# Nanobody design against a phage tail assembly chaperone-like domain-containing protein

Target sequence: MAKLRVLTKEERIRRAWAALRAERNRRLADADWIVVRAYERGEPVPEEWANYRQALRDLPGILTDEQVLAGDVPWPVRPDETTKEKIGGGAP

Starting nanobody, numbered sequentially along the chain: QVQLVESGGALVQPGGSLRLSCAASGFTVSNYIMRWYRQAPGKEREWVAGMSVKGVVISYEDSVKGRFTISRDDARNTVYLQMNSLKPEDTAVYYCNVGEKPDYWGQGTQVTVSS

The two are predicted to dock like this:
């Protein structure tokens, strides 16, 4: 039976970073299709998608404990979610 | 052979502005995470701002948001920190850093904000 207890600051930080990395990994996985498509076509991954995926990998290197605890994370925007073209022609 | 050289630090009055430069050699700045840190006397070095590869994502420490801007000039292979509305608590030695861990540091540039 799980007991109610107050998490230490260190435990809260550890859990917050684990959650950040899990969400980052989920977003990377959601963008795996562009890598598979590029591979099947014998083409490089499109630059905007390669940049998006790299930005996801970079996030842990540009955040503080306090930003992660607060959920103040500057998630990169997917290339298919730019404000310019969101009408009817989205990603697969 | 990686080298980072910070410059542009000066004595300025509260409310003033400075632009710091971090000239890099041995690598292309746009291909790496680039960061600014600062260290005030008697304090630990603290992160100030960071820029992801290709500048896709930029983040700032809360006390400098809206006042400081990280940027880069790829032709000069240089990263900048534009500091506006400077306060006495911004007094520190400012360092730039490259990579996923803080392995490469310059010698720093002194910023002093004082009447």
């Amino acid at each position: 039976m799980a007991k109610l207890r107050v998490l230490t600051k260190e435990e809260r930080i550890r859990r917050a970073w684990a959650a950040l990395r899990a969400e980052r990994n989920r977003r990377l996985a959601d963008a795996d299709w562009i890598v598979v498509r590029a591979y099947e076509r014998g083409e490089p991954v499109p630059e905007e998608w390669a940049n998006y995926r790299q930005a996801l990998r970079d996030l842990p290197g540009i955040l503080t404990d306090e930003q992660v605890l607060a959920g103040d994370v500057p998630w990169p925007v997917r290339p298919d979610e730019t404000t310019k073209e969101k009408i009817g022609g989205g990603a697969p | 052979q990686v080298q980072l050289v910070e410059s542009g630090g000066a004595l300025v009055q509260p409310g003033g502005s400075l632009r710091l430069s971090c000239a890099a050699s041995g690598f292309t700045v746009s291909n790496y995470i680039m960061r600014w840190y600062r260290q005030a006397p008697g304090k630990e070095r603290e992160w100030v701002a960071g820029m992801s590869v290709k500048g896709v994502v930029i983040s700032y420490e809360d006390s400098v948001k809206g006042r400081f801007t990280i940027s880069r000039d790829d032709a000069r292979n240089t990263v900048y920190l534009q500091m506006n509305s400077l306060k006495p608590e911004d007094t520190a030695v400012y360092y730039c850093n490259v990579g996923e861990k803080p392995d490469y540091w310059g010698q720093g540039t002194q910023v002093t904000v004082s009447s």

All structures and binding effects here come from computation, and none is an experimental measurement.

## Binder positions 35 and 52

Q: Binder R35 hydrogen-bonds to the backbone of target G61, and binder S52 rests against target D58. What do R35L and S52R do together?

A: Predicted binding is weaker, and the variant has no reliable pose. Leucine cannot make the hydrogen bond and arginine may be too large for position 52, but their effects cannot be separated.

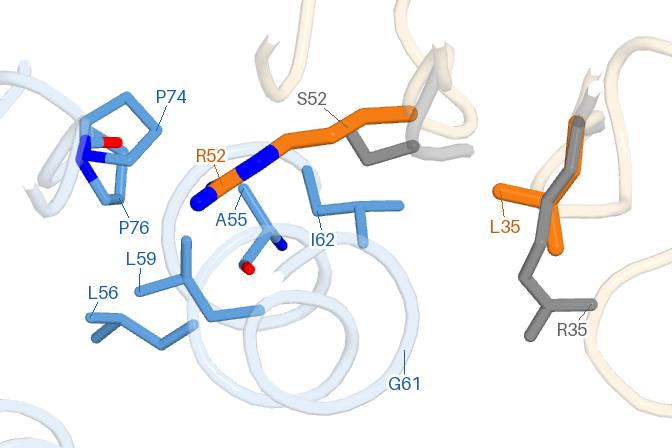
R35L and S52R laid onto the reference pose near target A55, G61 and I62, with old side chains gray, new ones orange and target residues blue. These views use one predicted model apiece and draw its polar contacts as dashes; some don't hold up in repeat predictions, and the text doesn't count them.

Q: What about R35A and S52T, at the same contacts with target G61 and D58?

A: This pair is predicted to diminish binding sharply, again leaving the pose uncertain. Threonine is a modest step from serine, so the missing arginine is a plausible, though unproven, cause.

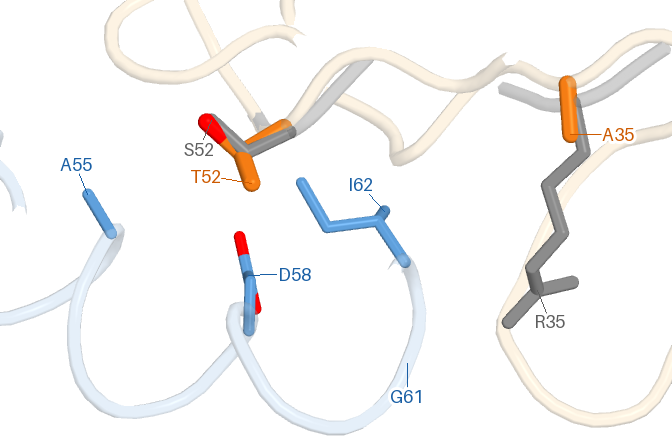
R35A and S52T with target A55, D58, G61 and I62.

## The CDR2 loop

Q: Binder V57 lies against target A55, I62, P74 and P76. How does V57S fare?

A: It is expected to be a weaker binder, with no dependable placement. Those four target residues form a nonpolar patch, which a small polar serine probably covers poorly.

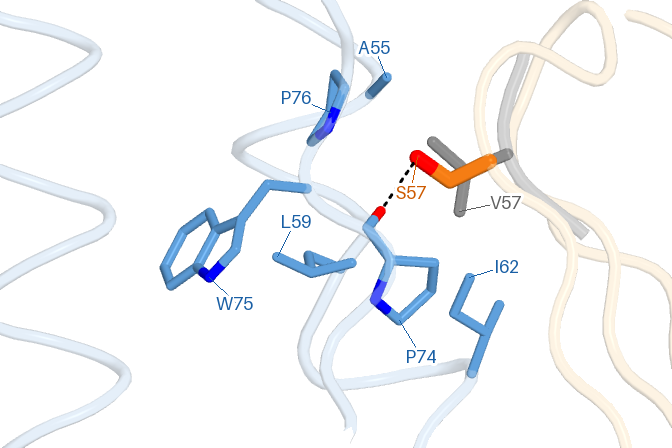
V57S with target A55, I62, P74 and P76.

Q: Next door, binder V56 touches target N51 and A55. What follows from V56L?

A: Predicted binding is essentially unchanged. Leucine keeps both contacts and reaches target Q54, while binder V57 loses touch with target P76. The gain and loss may offset each other.

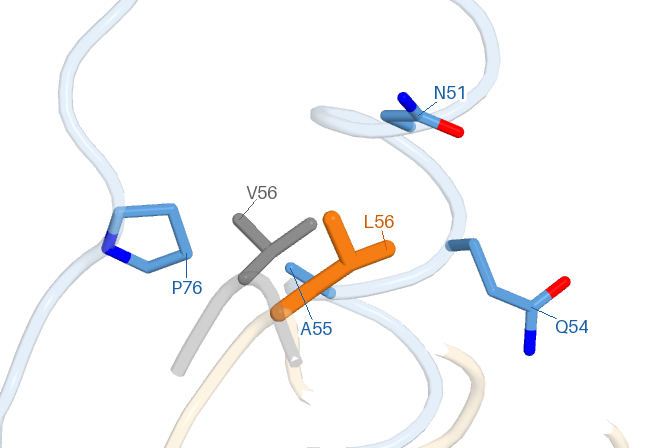
V56L with target N51, Q54, A55 and P76.

Q: Binder V53 sits against target Q54 and D58, and its backbone hydrogen-bonds to that aspartate. What does V53Q do?

A: It is predicted to boost binding and becomes the reference. Glutamine preserves those contacts and adds a hydrogen bond to target D58. It may suit these polar neighbours better than valine, though the extra bond need not be the reason.

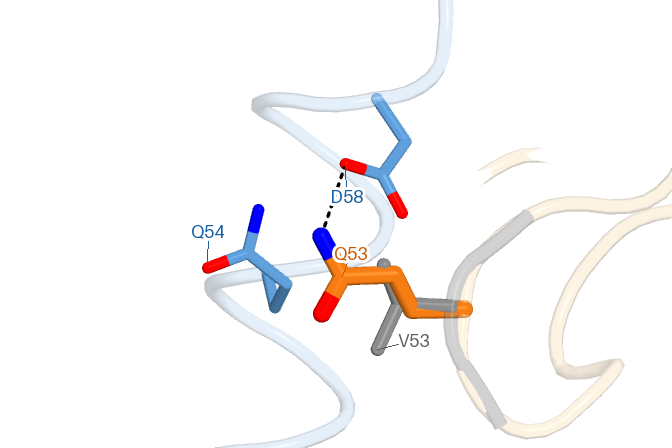
V53Q with target Q54 and D58.

Q: Binder I33 and S52 touch target D58, binder V56 meets target N51 and A55, and binder V57 meets target A55, I62 and P76. What happens with I33M, S52K, V56L and V57W combined?

A: Predicted binding is far weaker, and no convincing pose emerges. V56L was neutral alone, so crowding from the other changes is a reasonable guess, with no single culprit identifiable.

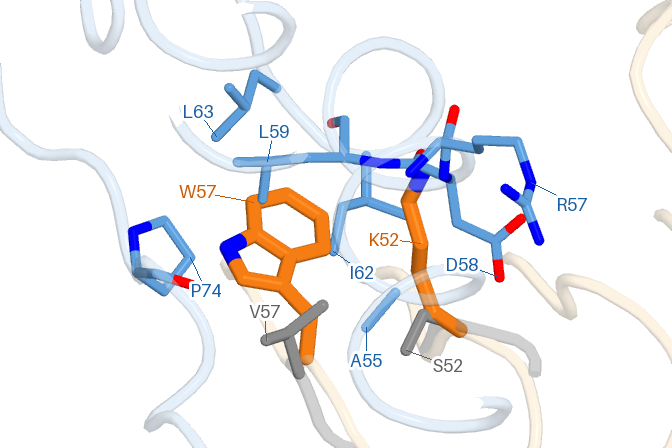
V57W and S52K laid onto the reference pose near target A55, D58, I62 and P74.

Q: How does S52E alone, at the contact with target D58, compare with the reference?

A: The variant is expected to be a much weaker binder and cannot be placed with confidence. Glutamate would bring extra bulk and a negative charge up against an aspartate, so crowding and repulsion are both plausible.

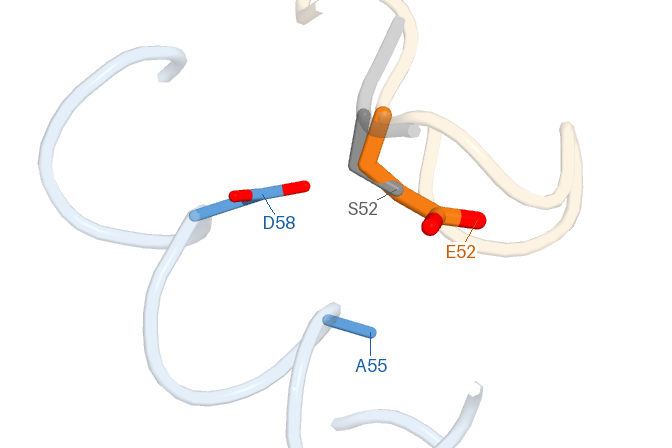
S52E laid onto the reference pose beside target A55 and D58.

Q: What does V57D do where the binder's valine meets target A55, I62 and P76?

A: It is predicted to diminish binding greatly. The nanobody adopts a different pose, in which the new aspartate only grazes target T83 and I87. Burying a charge on the original nonpolar patch is probably too costly.

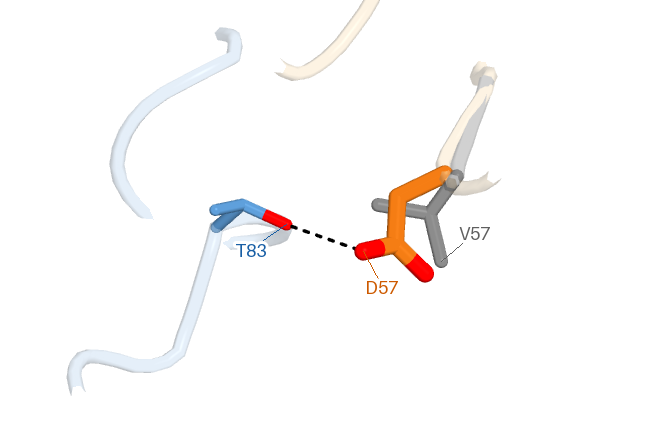
V57D near target T83, with the old binder laid onto the new pose.

## Around target I62 and Q67

Q: Binder S59 touches target I62 and hydrogen-bonds to both its backbone and target Q67. What is the effect of S59I?

A: Predicted binding is weaker. Isoleucine contacts target I62, L63 and P74 but makes neither hydrogen bond. Binder I33 and V57 gain contacts, while binder W47 loses target I62. The added packing apparently cannot replace the polar bonds.

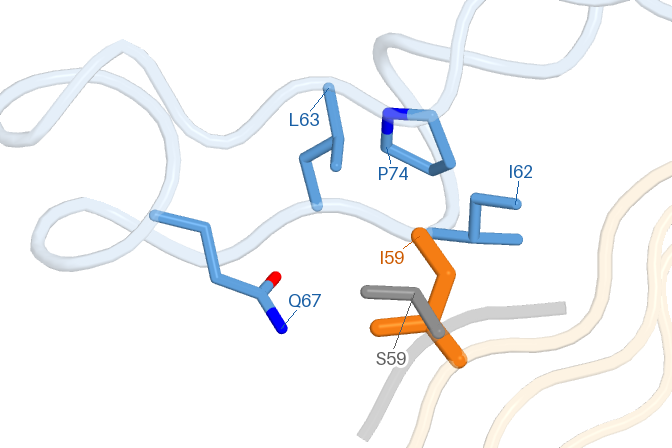
S59I with target I62, L63, Q67 and P74.

Q: And S59N, replacing the same serine bonded to target I62 and Q67?

A: This variant is expected to be a stronger binder and takes over as the reference. Asparagine keeps both hydrogen bonds and reaches target P74. Binder V57 also picks up target P74, and binder D62 bonds to target Q67, although binder Q53 loses its extra bond to target D58. The amide likely helps by adding reach while still satisfying its polar partners.

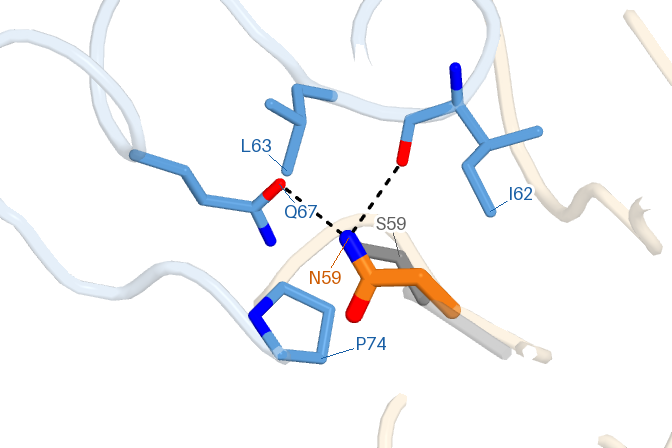
S59N with target I62, L63, Q67 and P74.

Q: Binder V57 now touches target I62, P74 and P76, while binder N59 bonds to target I62 and Q67 and touches P74. What comes of V57I with N59L?

A: Predicted binding is much weaker. The isoleucine contacts target A55, L59, I62 and P74, and the leucine contacts target I62, L63 and P74. Both hydrogen bonds at position 59 vanish, as do those from binder Y60 and D62 to target Q67. The resemblance to S59I points toward N59L, though V57I may contribute.

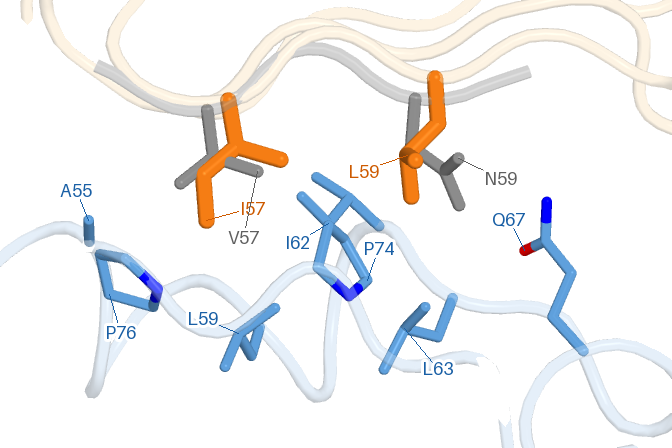
V57I and N59L with target A55, I62, L63, Q67, P74 and P76.

Q: Binder S52 rests on target D58, and binder I58 has no lasting target contact. What do S52T and I58T do?

A: Together they are predicted to boost binding, giving a new reference. Binder T52 touches target I62 as well as D58, while binder T58 just brushes target I62. The added methyl at 52 may fill a small gap, but neither change is tested alone. Threonine is evidently tolerated there, which adds suspicion to R35A in the earlier pair.

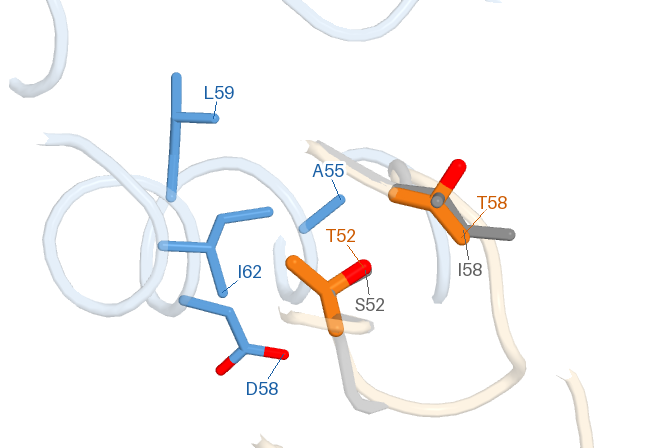
S52T and I58T with target A55, D58, L59 and I62.

## CDR3 and the neighbouring loops

Q: Binder K101, in CDR3, makes no consistent contact with the target. What does K101E do?

A: Predicted binding stays about the same, and the reference keeps its lysine. Glutamate makes no consistent contact either, so the position is probably too far from the target for its charge to matter.

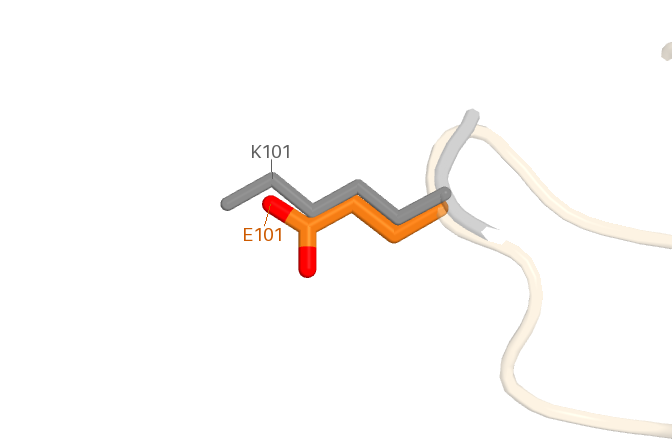
K101E, with no target residue close enough to be drawn.

Q: Binder G50 grazes target I62, and binder N59 touches target I62 and P74 while bonding to I62 and Q67. How do G50R and N59D fare?

A: The pair is expected to make a far weaker binder, with no trustworthy pose. Arginine may not fit in a glycine's space, and aspartate cannot donate a side-chain hydrogen bond to a backbone carbonyl. Either could be responsible.

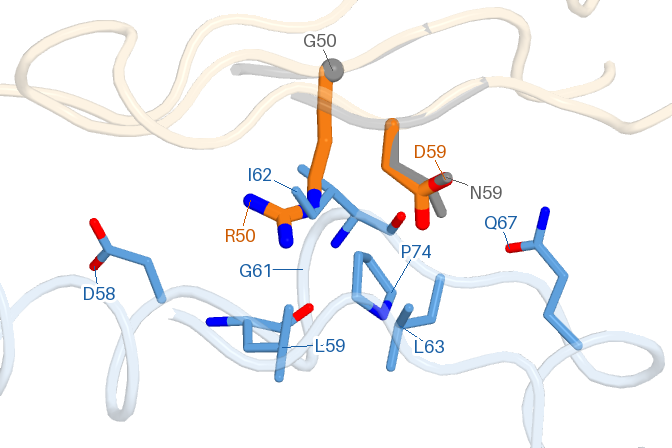
G50R and N59D laid onto the reference pose near target D58, I62, Q67 and P74.

Q: Binder Y32 and G99 lack steady target contacts, binder Q53 touches target Q54 and bonds through its backbone to target D58, and binder E100 lies near that aspartate. What results from Y32H, Q53A, G99K and E100S?

A: Predicted binding is stronger, and all four changes enter the reference. Binder A53 keeps the backbone bond but loses target Q54, binder K99 reaches target G61, and binder H32 and S100 have no steady contacts. Removing a negative charge near target D58 and adding the lysine contact are plausible benefits, but no change can take individual credit.

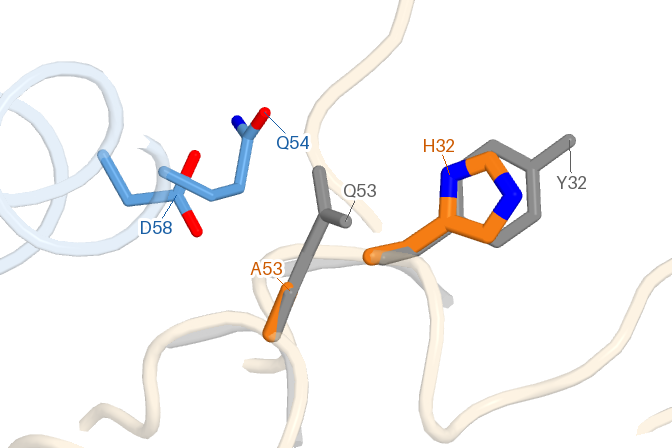
Q53A and Y32H with target Q54 and D58.

## Around target D58 and G61

Q: Binder R35 still hydrogen-bonds to the backbone of target G61. What happens with R35E alone?

A: The change is predicted to diminish binding. Glutamate makes only glancing contact with target G61 and I62, and the bond is gone. Like leucine and alanine, it lacks a side-chain donor, which may explain the shared direction of these results.

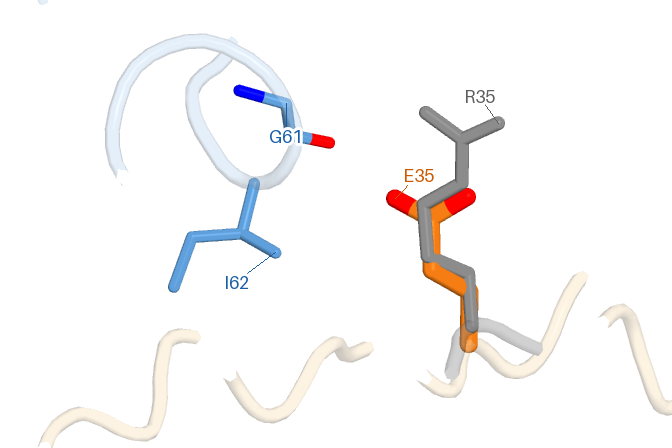
R35E with target G61 and I62.

Q: Binder I33, in CDR1, leans on target D58. What is the effect of I33Y?

A: Predicted binding is much weaker, and the pose becomes unreliable. The aromatic ring may be too large for this space, though there are no firm contacts to confirm that.

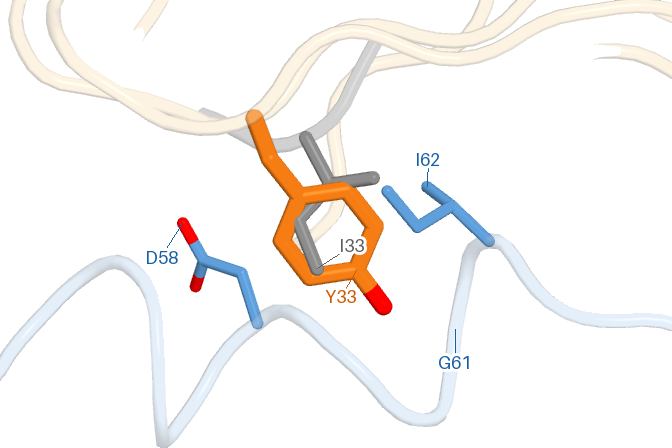
I33Y with target D58, G61 and I62.

Q: Binder A53 holds target D58 through a backbone hydrogen bond. What does A53S do?

A: Predicted binding is little changed, so alanine stays. Serine keeps the backbone bond and adds another to target D58. That bond may merely replace one with water, a reminder that an extra contact need not bring a gain.

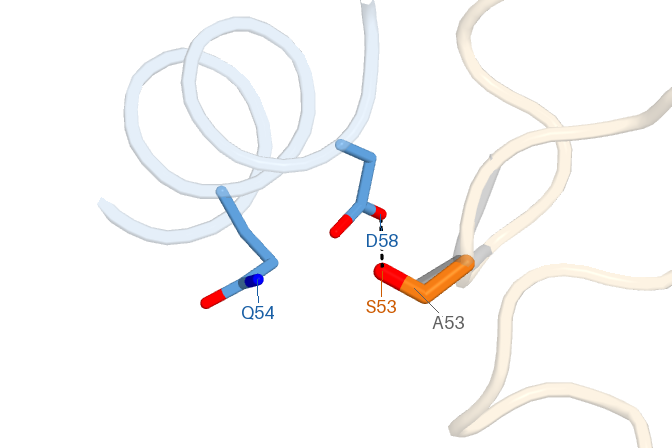
A53S with target Q54 and D58.

## The whole interface

The best design carries Y32H, S52T, V53A, I58T, S59N, G99K and E100S relative to the start. It is expected to be a much stronger binder, and its modelled interface is confident.

Its sequence is: QVQLVESGGALVQPGGSLRLSCAASGFTVSNHIMRWYRQAPGKEREWVAGMTAKGVVTNYEDSVKGRFTISRDDARNTVYLQMNSLKPEDTAVYYCNVKSKPDYWGQGTQVTVSS

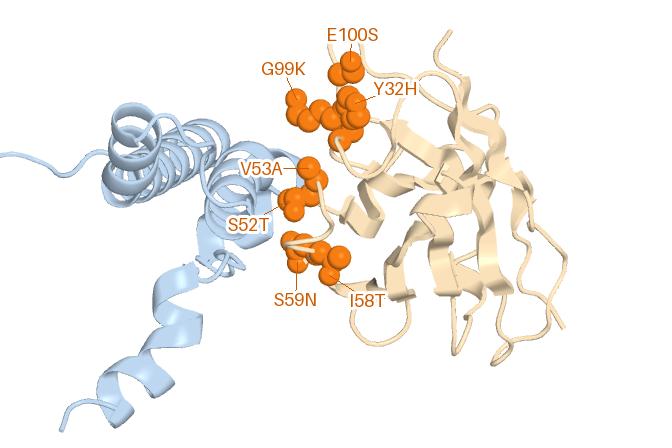
The final complex, with the target pale blue, the binder pale orange and side chains that differ from the start as orange spheres.

The predictions favor an interface centred on CDR2. Binder position 57 suits a compact nonpolar side chain such as valine against target I62, P74 and P76. Position 59 favors a neutral hydrogen-bonding residue, with asparagine the best tried, to engage the target I62 backbone and Q67. Binder Y60 and D62 also bond to target Q67, while binder W47 covers target I62 and T64.

Around target D58, the predictions favor isoleucine at binder position 33 and a small neutral residue such as threonine at 52. Position 53 bonds through its backbone and accepts several side chains. Binder R35 is worth keeping for its bond to target G61, which binder K99 also touches. Toward target N51, binder K54 and V56 complete the contact, with leucine tolerated at 56.

The modelled results argue against acidic residues at binder positions 35, 52 and 57, serine at 57, tyrosine at 33, and trading the hydrogen bonds at 59 for nonpolar packing.